# Replacements in a minibinder against a STAS/SEC14 domain-containing protein

The target was a STAS/SEC14 domain-containing protein from a Myxococcales bacterium.

Target sequence: MPSPSELDSLLDHPWILRTYAPVYVMRFPAEPDDATLDAFCAARERWAQRARFSCAWVCDMSQLRTMPSAKQRRMFAEHLGRFEPHDVAWNHGSAIVAPNAVIKGALTAVFWMAPPKFPNQAFGSFDDALAWAKAQLAAPMSERAAG

Starting minibinder: DRDAAEFAYDIIFDALDDPPIEFDDEGRRLFFQFLRRLIRLFRDFRGRKRTRRSIRRFRRRAERLKAEFLRQVQRHRRRRRR

The predicted pose of the binder on its target:
């Protein structure tokens, strides 16, 4: 089984920070473009084919100046759907850093209306999100919340 | 399920495309009112038999809640313009 460091080259993408691996950070820029988003989704899906270890993710939207377009949101949602088997098997939790209280509330509402099959939580700061993700990773998978 | 998550995500975030990502106090209040009504609608739907007809009716009701929210925000913004 490959170690996390053996797969680092598959996550070589400008939005991915591996500083806290196996807590991975996906940091959106202020105005994400379609091509770079598509490349992120493809890279992460290729990584998932080989990554067989406990992990957690931080999706950092704190720098977003404008909402991603409907096309970008659909593209990312389709990626998350294809990625879900990996999340269910290996992801101890996804923390989402919202750019403001409105987006934080919106994400929280989505999670209440359609609970994910693995832990998800919205935060107002990167530090809180990172601390939560680390704590989730330290806990056994059998104790994580289902949907 | 995945379809419900995708629809919840789309209905909420499509509602944010027209208004700016930042709201004044009234805009935020209207948005959270919209969210509470959507949550109630989703919760009520979970207790119902899932047929093509009931799913279409549910989605139509959600779209009407979104349309109402957008009209309220638009009316509020018009009152504020100079």
């Amino acid at each position: 089984m490959p170690s996390p460091s053996e797969l680092d080259s598959l996550l070589d993408h400008p939005w991915i920070l591996r500083t806290y691996a196996p807590v991975y950070v996906m940091r959106f820029p202020a105005e994400p473009d379609d091509a770079t988003l598509d490349a992120f989704c493809a890279a992460r899906e290729r990584w998932a084919q080989r990554a067989r270890f406990s992990c957690a993710w931080v999706c950092d939207m704190s720098q977003l100046r404008t909402m991603p377009s409907a096309k970008q949101r659909r593209m990312f949602a389709e990626h998350l759907g294809r990625f879900e088997p990996h999340d269910v098997a290996w992801n101890h939790g996804s923390a989402i850093v919202a750019p403001n209280a409105v987006i934080k509330g919106a994400l929280t509402a989505v999670f209440w209306m359609a609970p994910p099959k693995f832990p998800n939580q919205a935060f107002g700061s990167f530090d809180d999100a990172l601390a939560w993700a680390k704590a989730q990773l330290a806990a056994p998978m059998s104790e994580r919340a289902a949907g | 399920d995945r379809d419900a998550a995708e629809f919840a995500y789309d209905i909420i975030f499509d509602a944010l495309d027209d208004p700016p990502i930042e709201f004044d106090d009234e805009g935020r209040r209207l948005f959270f009112q919209f969210l509470r009504r959507l949550i109630r609608l989703f919760r009520d739907f979970r207790g119902r038999k899932r047929t093509r007809r009931s799913i279409r009716r549910f989605r139509r009701r959600a779209e009407r809640l979104k349309a109402e929210f957008l009209r309220q925000v638009q009316r509020h913004r018009r009152r504020r313009r100079r």

Nothing was measured experimentally; all structures and binding effects were computational predictions.

1. Asp17Ala/Ile39Leu improved predicted binding and became the template, the design on which subsequent replacements were made. In binder helix 1, Asp17 had formed a salt bridge with target Arg73, whereas alanine only grazed that residue and Met67. In helix 2, leucine lay against target Ala109, Trp112 and Met113, as isoleucine had. Binder Ile21, in the connecting loop, gained contacts with target Leu64 and Arg65. Better seating of the loop may have helped, but neither replacement could be credited alone.

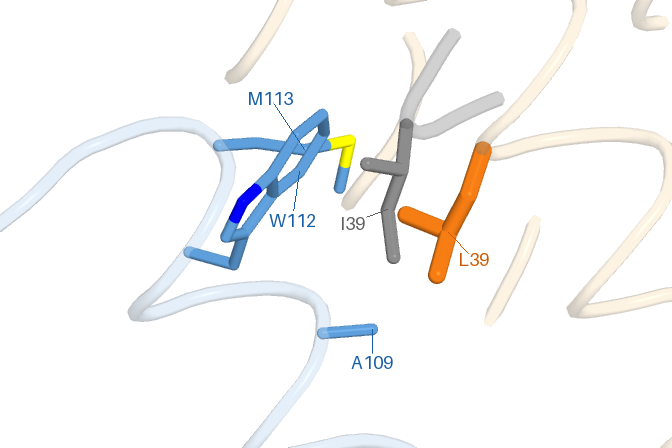
Ile39Leu beside target Ala109, Trp112 and Met113, with the old side chain gray, the new one orange and target residues blue. Here and below, any dashes link polar atoms that lie close in one sampled model; the discussion ignores those that don't recur across predictions.

2. Leu16Trp/Arg28Phe/Phe31Trp/Arg43Trp made the modelled interaction far weaker. Binder Trp16 kept target Met67 but exchanged Val102 for Ile103. Phe28 and Trp31 of the binder stayed on target Val102, while position 43 nearly lost target Trp112. Binder Ile21 no longer packed against target Leu64, Arg65 or Met67, suggesting that the added bulk had unseated the loop.

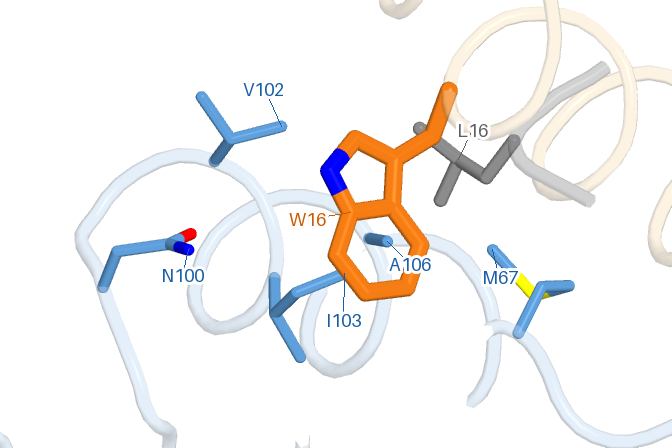
Leu16Trp with target Met67, Val102 and Ile103.

3. Ala17Asp/Ile21Phe left predicted binding essentially unchanged and was not kept. Aspartate restored the salt bridge to target Arg73. Phenylalanine reached target Thr66, Pro99 and Ile103, but gave up Leu64 and a backbone hydrogen bond to Asn100. The site apparently accommodated a larger hydrophobic residue, although gains and losses may have cancelled.

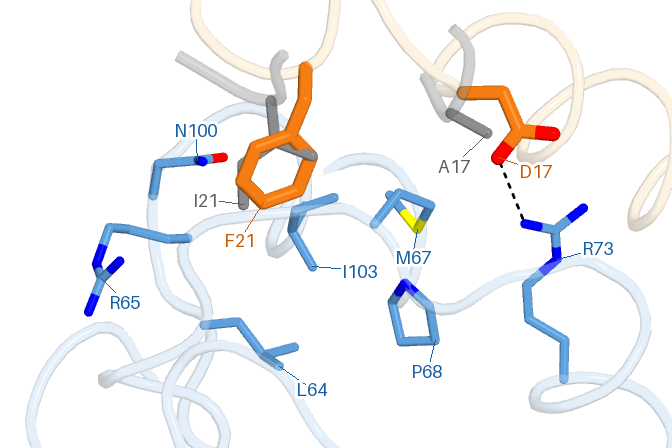
Ile21Phe and Ala17Asp with target Leu64, Arg65, Met67, Arg73, Asn100 and Ile103.

4. With Tyr9Thr, predicted affinity rose, and this mutant became the template. The tyrosine in helix 1 had rested against target Arg73 and Val110. Threonine kept only Val110, which binder Phe13 now reached as well. The smaller side chain probably let that neighbouring ring settle onto the hydrophobic surface.

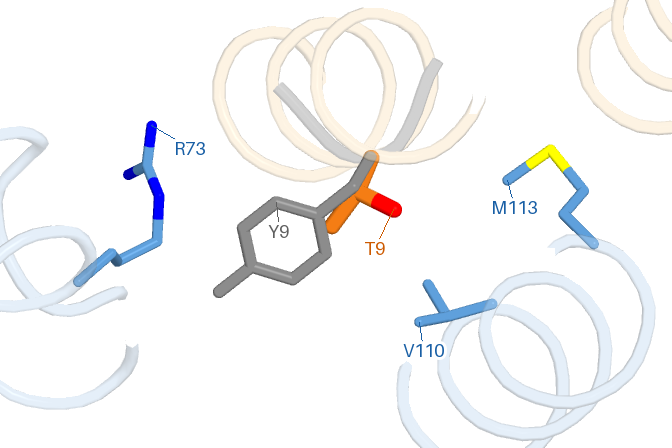
Tyr9Thr with target Arg73, Val110 and Met113.

5. Pro19Val/Pro20Gly/Phe23Leu/Gly47Ala ranked higher and was carried forward as the template. Of these positions only 23 steadily touched the target, at Val102 both before and after. Binder Ile12 and Arg46 lost their packing against target Ala106 and Trp112, respectively, so contacts did not explain the gain. Removing the prolines may have relaxed the turn out of helix 1, and alanine generally suits a helix better than glycine.

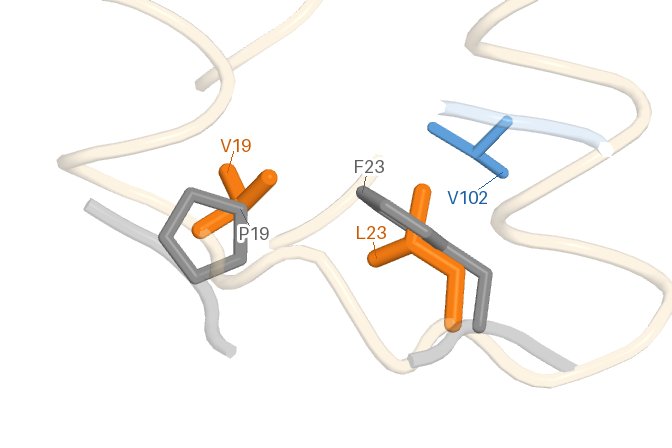
Phe23Leu and Pro19Val with target Val102.

6. Ala8Met/Phe42Met was predicted to be tolerated, without an advantage, and the template stayed. Both methionines preserved the earlier contacts, position 8 with target Met113 and position 42 with target Trp112 and Met113. Binder Arg46 gained a hydrogen bond to the target Met113 backbone, perhaps offset by packing lost at binder Phe32, Leu35 and Arg43.

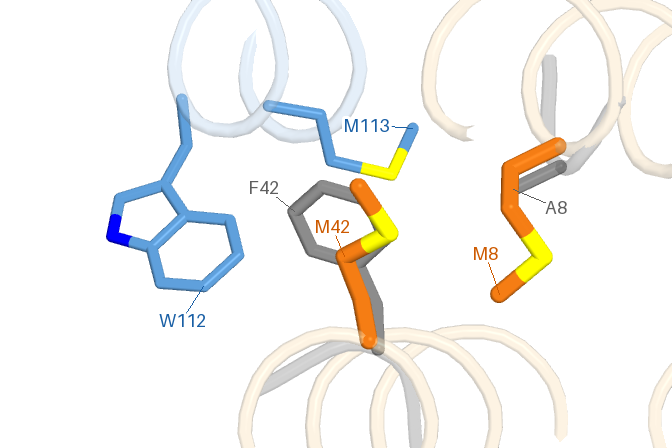
Phe42Met and Ala8Met with target Trp112 and Met113.

7. For Ile21His/Arg28Leu/Leu39Tyr/Arg46Met, predicted affinity fell sharply. Binder Ile21 had nestled against target Leu64 through Met67 and Ile103, with a backbone hydrogen bond to Asn100; the more polar histidine made no lasting contact. Binder Leu28 retained target Val102, the new tyrosine lost target Ala109, and binder Met46 sat clear of the interface. Loss of the loop anchor was a plausible cause, and a new salt bridge from binder Asp10 to target Arg73 did not compensate.

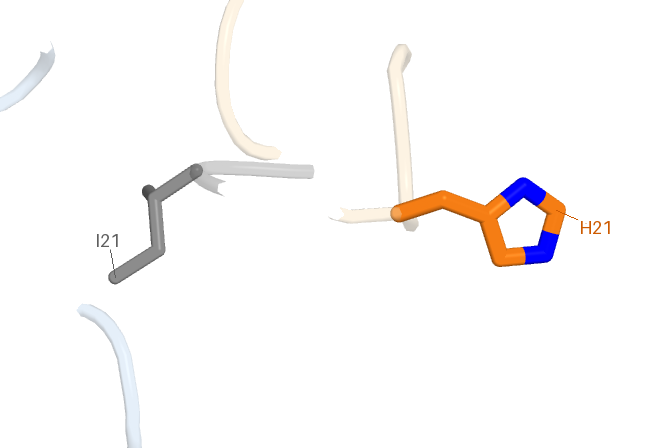
Ile21His, with the old binder superimposed on the new pose and no target residue near enough to draw.

8. Asp3Ala made no appreciable difference to predicted binding and was not retained. Neither side chain, near the start of helix 1, held a contact with the target, so this charge appeared dispensable.

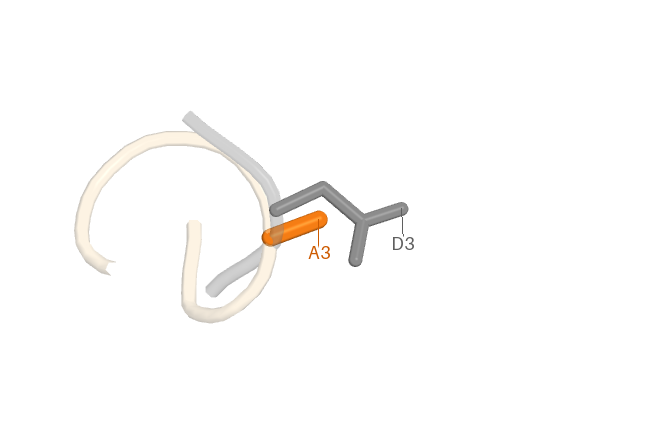
Asp3Ala, with no target residue close enough to show.

9. Ile21Thr/Phe42Lys/Arg43Gln/Arg46Lys was predicted to be severely damaging. Threonine still hydrogen-bonded to target Asn100 and touched Met67 and Ile103, but no longer reached Leu64, Arg65 or Thr66. In helix 2, binder Lys42 bonded to the target Met113 backbone, while binder positions 39, 42 and 43 all lost their packing against target Trp112. Polar replacements seemed to have loosened both ends of the interface at once.

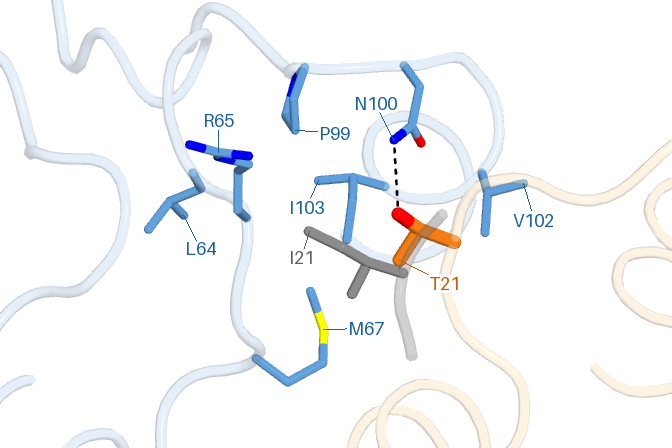
Ile21Thr with target Leu64, Arg65, Met67, Asn100 and Ile103.

10. Glu22Arg ranked level with the template and was set aside. The loop glutamate had only brushed target Arg65 and Asn100, whereas arginine donated a hydrogen bond to the target Leu64 backbone. Such a bond may bring little when it merely replaces one to water.

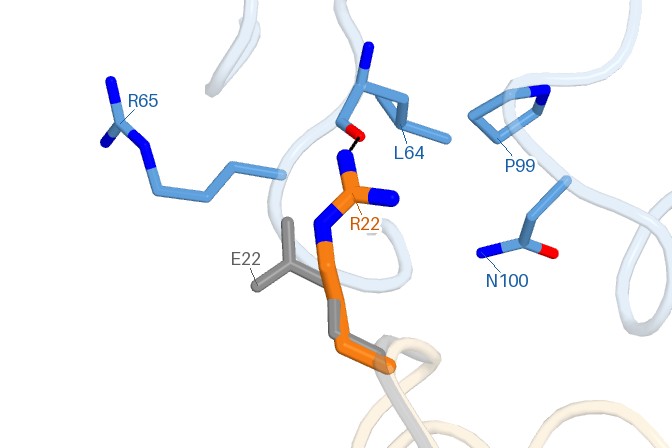
Glu22Arg with target Leu64, Arg65, Pro99 and Asn100.

11. Ile12Tyr/Asp14Glu/Ile21Leu/Phe42Met greatly reduced predicted binding. The mutant could not be placed reliably on the target, leaving no new contacts to interpret. In the template, Ile12 had skimmed target Ala106 and Met113, Asp14 had paired with target Arg73, and Ile21 had anchored the loop. Phe42Met had been tolerated in mutant 6, which cast suspicion on the other replacements without singling one out.

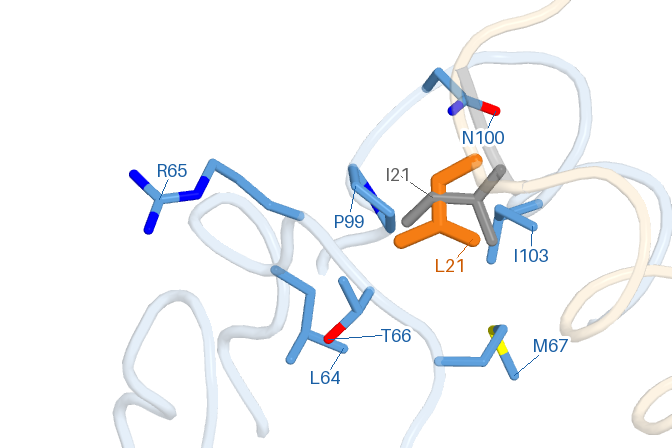
Ile21Leu with target Leu64 through Met67, Asn100 and Ile103.

12. After Ala5Ile, the modelled interaction was about as strong as before, and the template stood. The larger side chain in helix 1 touched target Ala114 instead of Met113, while binder Phe32 and Leu35 lost target Gly105 and Ala109. Extra bulk here seemed only to redistribute the packing.

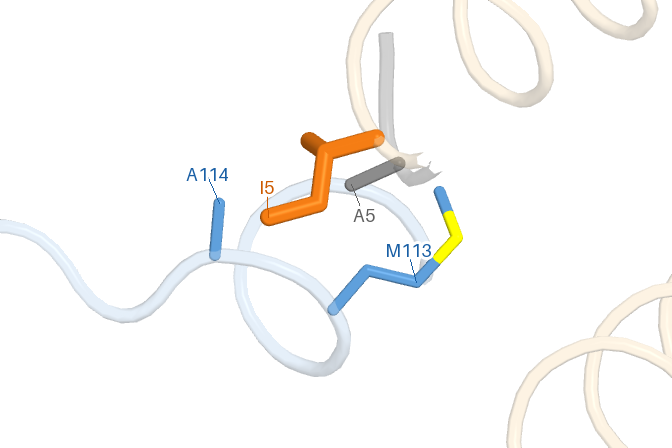
Ala5Ile with target Met113 and Ala114.

13. Ala5Val/Leu23Pro/Phe32Gln/Phe42Tyr ranked far lower. Valine shifted to target Ala114, and tyrosine kept target Trp112 and Met113 while adding a hydrogen bond to the latter's backbone. However, binder Pro23 and Leu16 both came away from target Val102, and binder Gln32 left target Gly105. A constrained loop and the loss of hydrophobic cover were the likelier causes, though neither was tested alone.

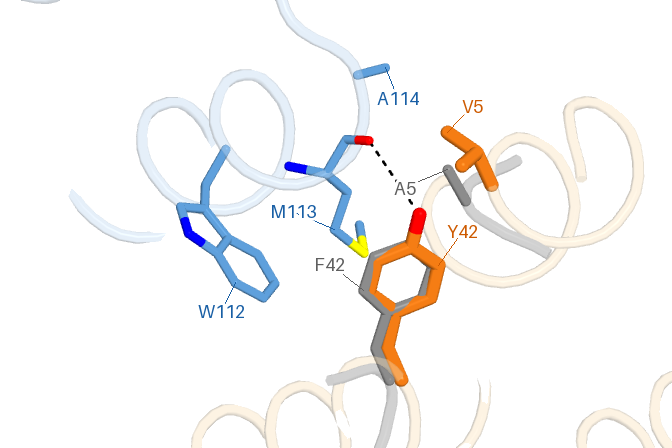
Phe42Tyr and Ala5Val with target Trp112, Met113 and Ala114.

14. Predicted affinity held steady with Leu39Glu/Arg46Lys, which was not adopted. Glutamate still lay against target Ala109 and Trp112, presumably through its methylene groups, but lost Met113. Lysine gave up arginine's marginal contacts with target Trp112 and Met113, which had apparently contributed little.

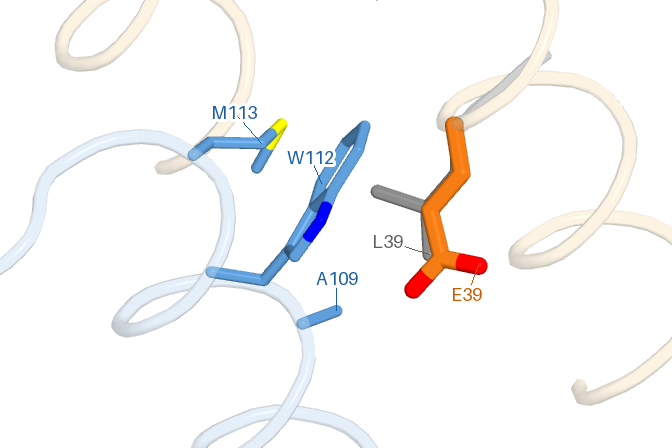
Leu39Glu with target Ala109, Trp112 and Met113.

15. The modelled interaction got weaker with Glu22Lys/Phe31Leu/Leu35Ile/Leu39Asn. Binder Lys22 remained peripheral, and Leu31 still met target Val102. Isoleucine touched target Ala106 in place of Ala109, and asparagine retained only target Trp112. Since binder positions 22 and 39 had accepted other polar residues, altered hydrophobic shape at 31 or 35 was a reasonable but unproven explanation.

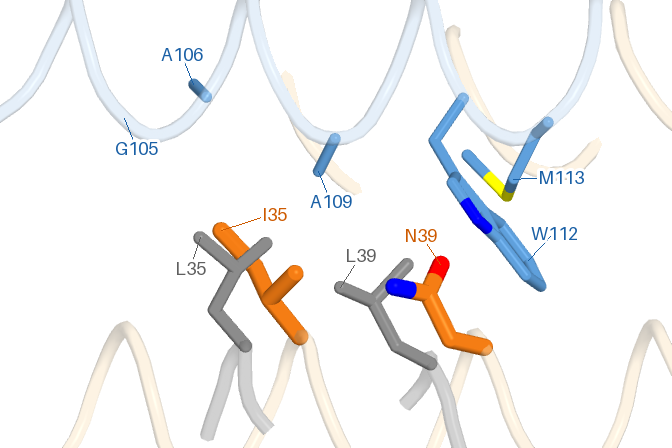
Leu39Asn and Leu35Ile with target Ala106, Ala109, Trp112 and Met113.

16. Leu39Asp was predicted to be tolerated, but did not displace the template. The short, charged side chain kept none of leucine's contacts with target Ala109, Trp112 and Met113. This single replacement suggested that position 39, though well packed, supplied little of the predicted affinity.

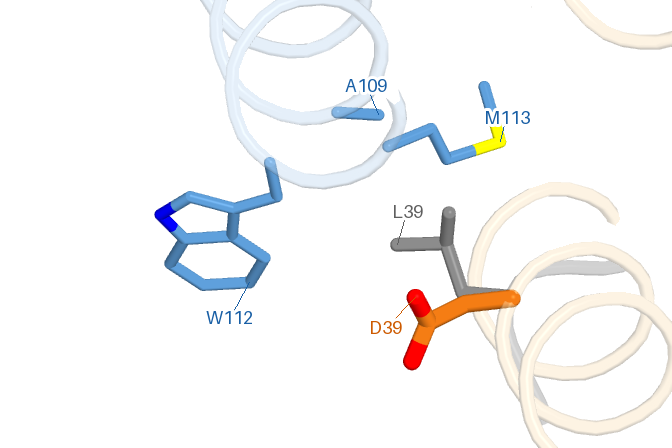
Leu39Asp with target Ala109, Trp112 and Met113.

The best design was mutant 5, carrying Tyr9Thr/Asp17Ala/Pro19Val/Pro20Gly/Phe23Leu/Ile39Leu/Gly47Ala. It ranked far above the start, and its interface was predicted with confidence.

Final sequence: DRDAAEFATDIIFDALADVGIELDDEGRRLFFQFLRRLLRLFRDFRARKRTRRSIRRFRRRAERLKAEFLRQVQRHRRRRRR

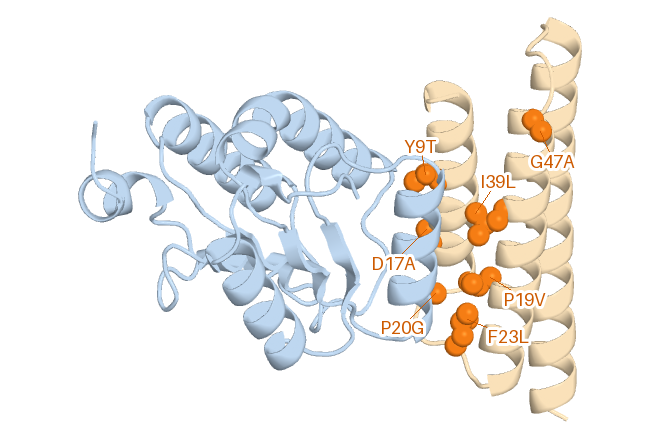
The final complex, with the target pale blue, the binder pale orange and side chains that differ from the start as orange spheres.

The predictions favored a largely hydrophobic interface, anchored by binder Ile21 against target Leu64 through Met67 and Ile103. Phenylalanine was tolerated there alongside Ala17Asp, whereas histidine, threonine and leucine appeared only in much lower-ranking combinations. Binder Leu16, Leu23 and Phe31 covered target Val102, and binder Phe32 and Leu35 continued along target Gly105 and Ala109. Target Trp112 and Met113 appeared to suit a large nonpolar residue at binder position 42, either phenylalanine or methionine. In helix 1, the predictions preferred threonine to tyrosine at position 9, with binder Phe13 reaching target Val110 and binder Asp14 pairing with target Arg73.

Binder positions 3, 5, 22 and 39 accepted single replacements without predicted gain. The predictions disfavored crowding several large aromatics around target Val102, and combinations that stripped hydrophobic packing from the binder's loop and helix 2, even when they added a hydrogen bond or salt bridge.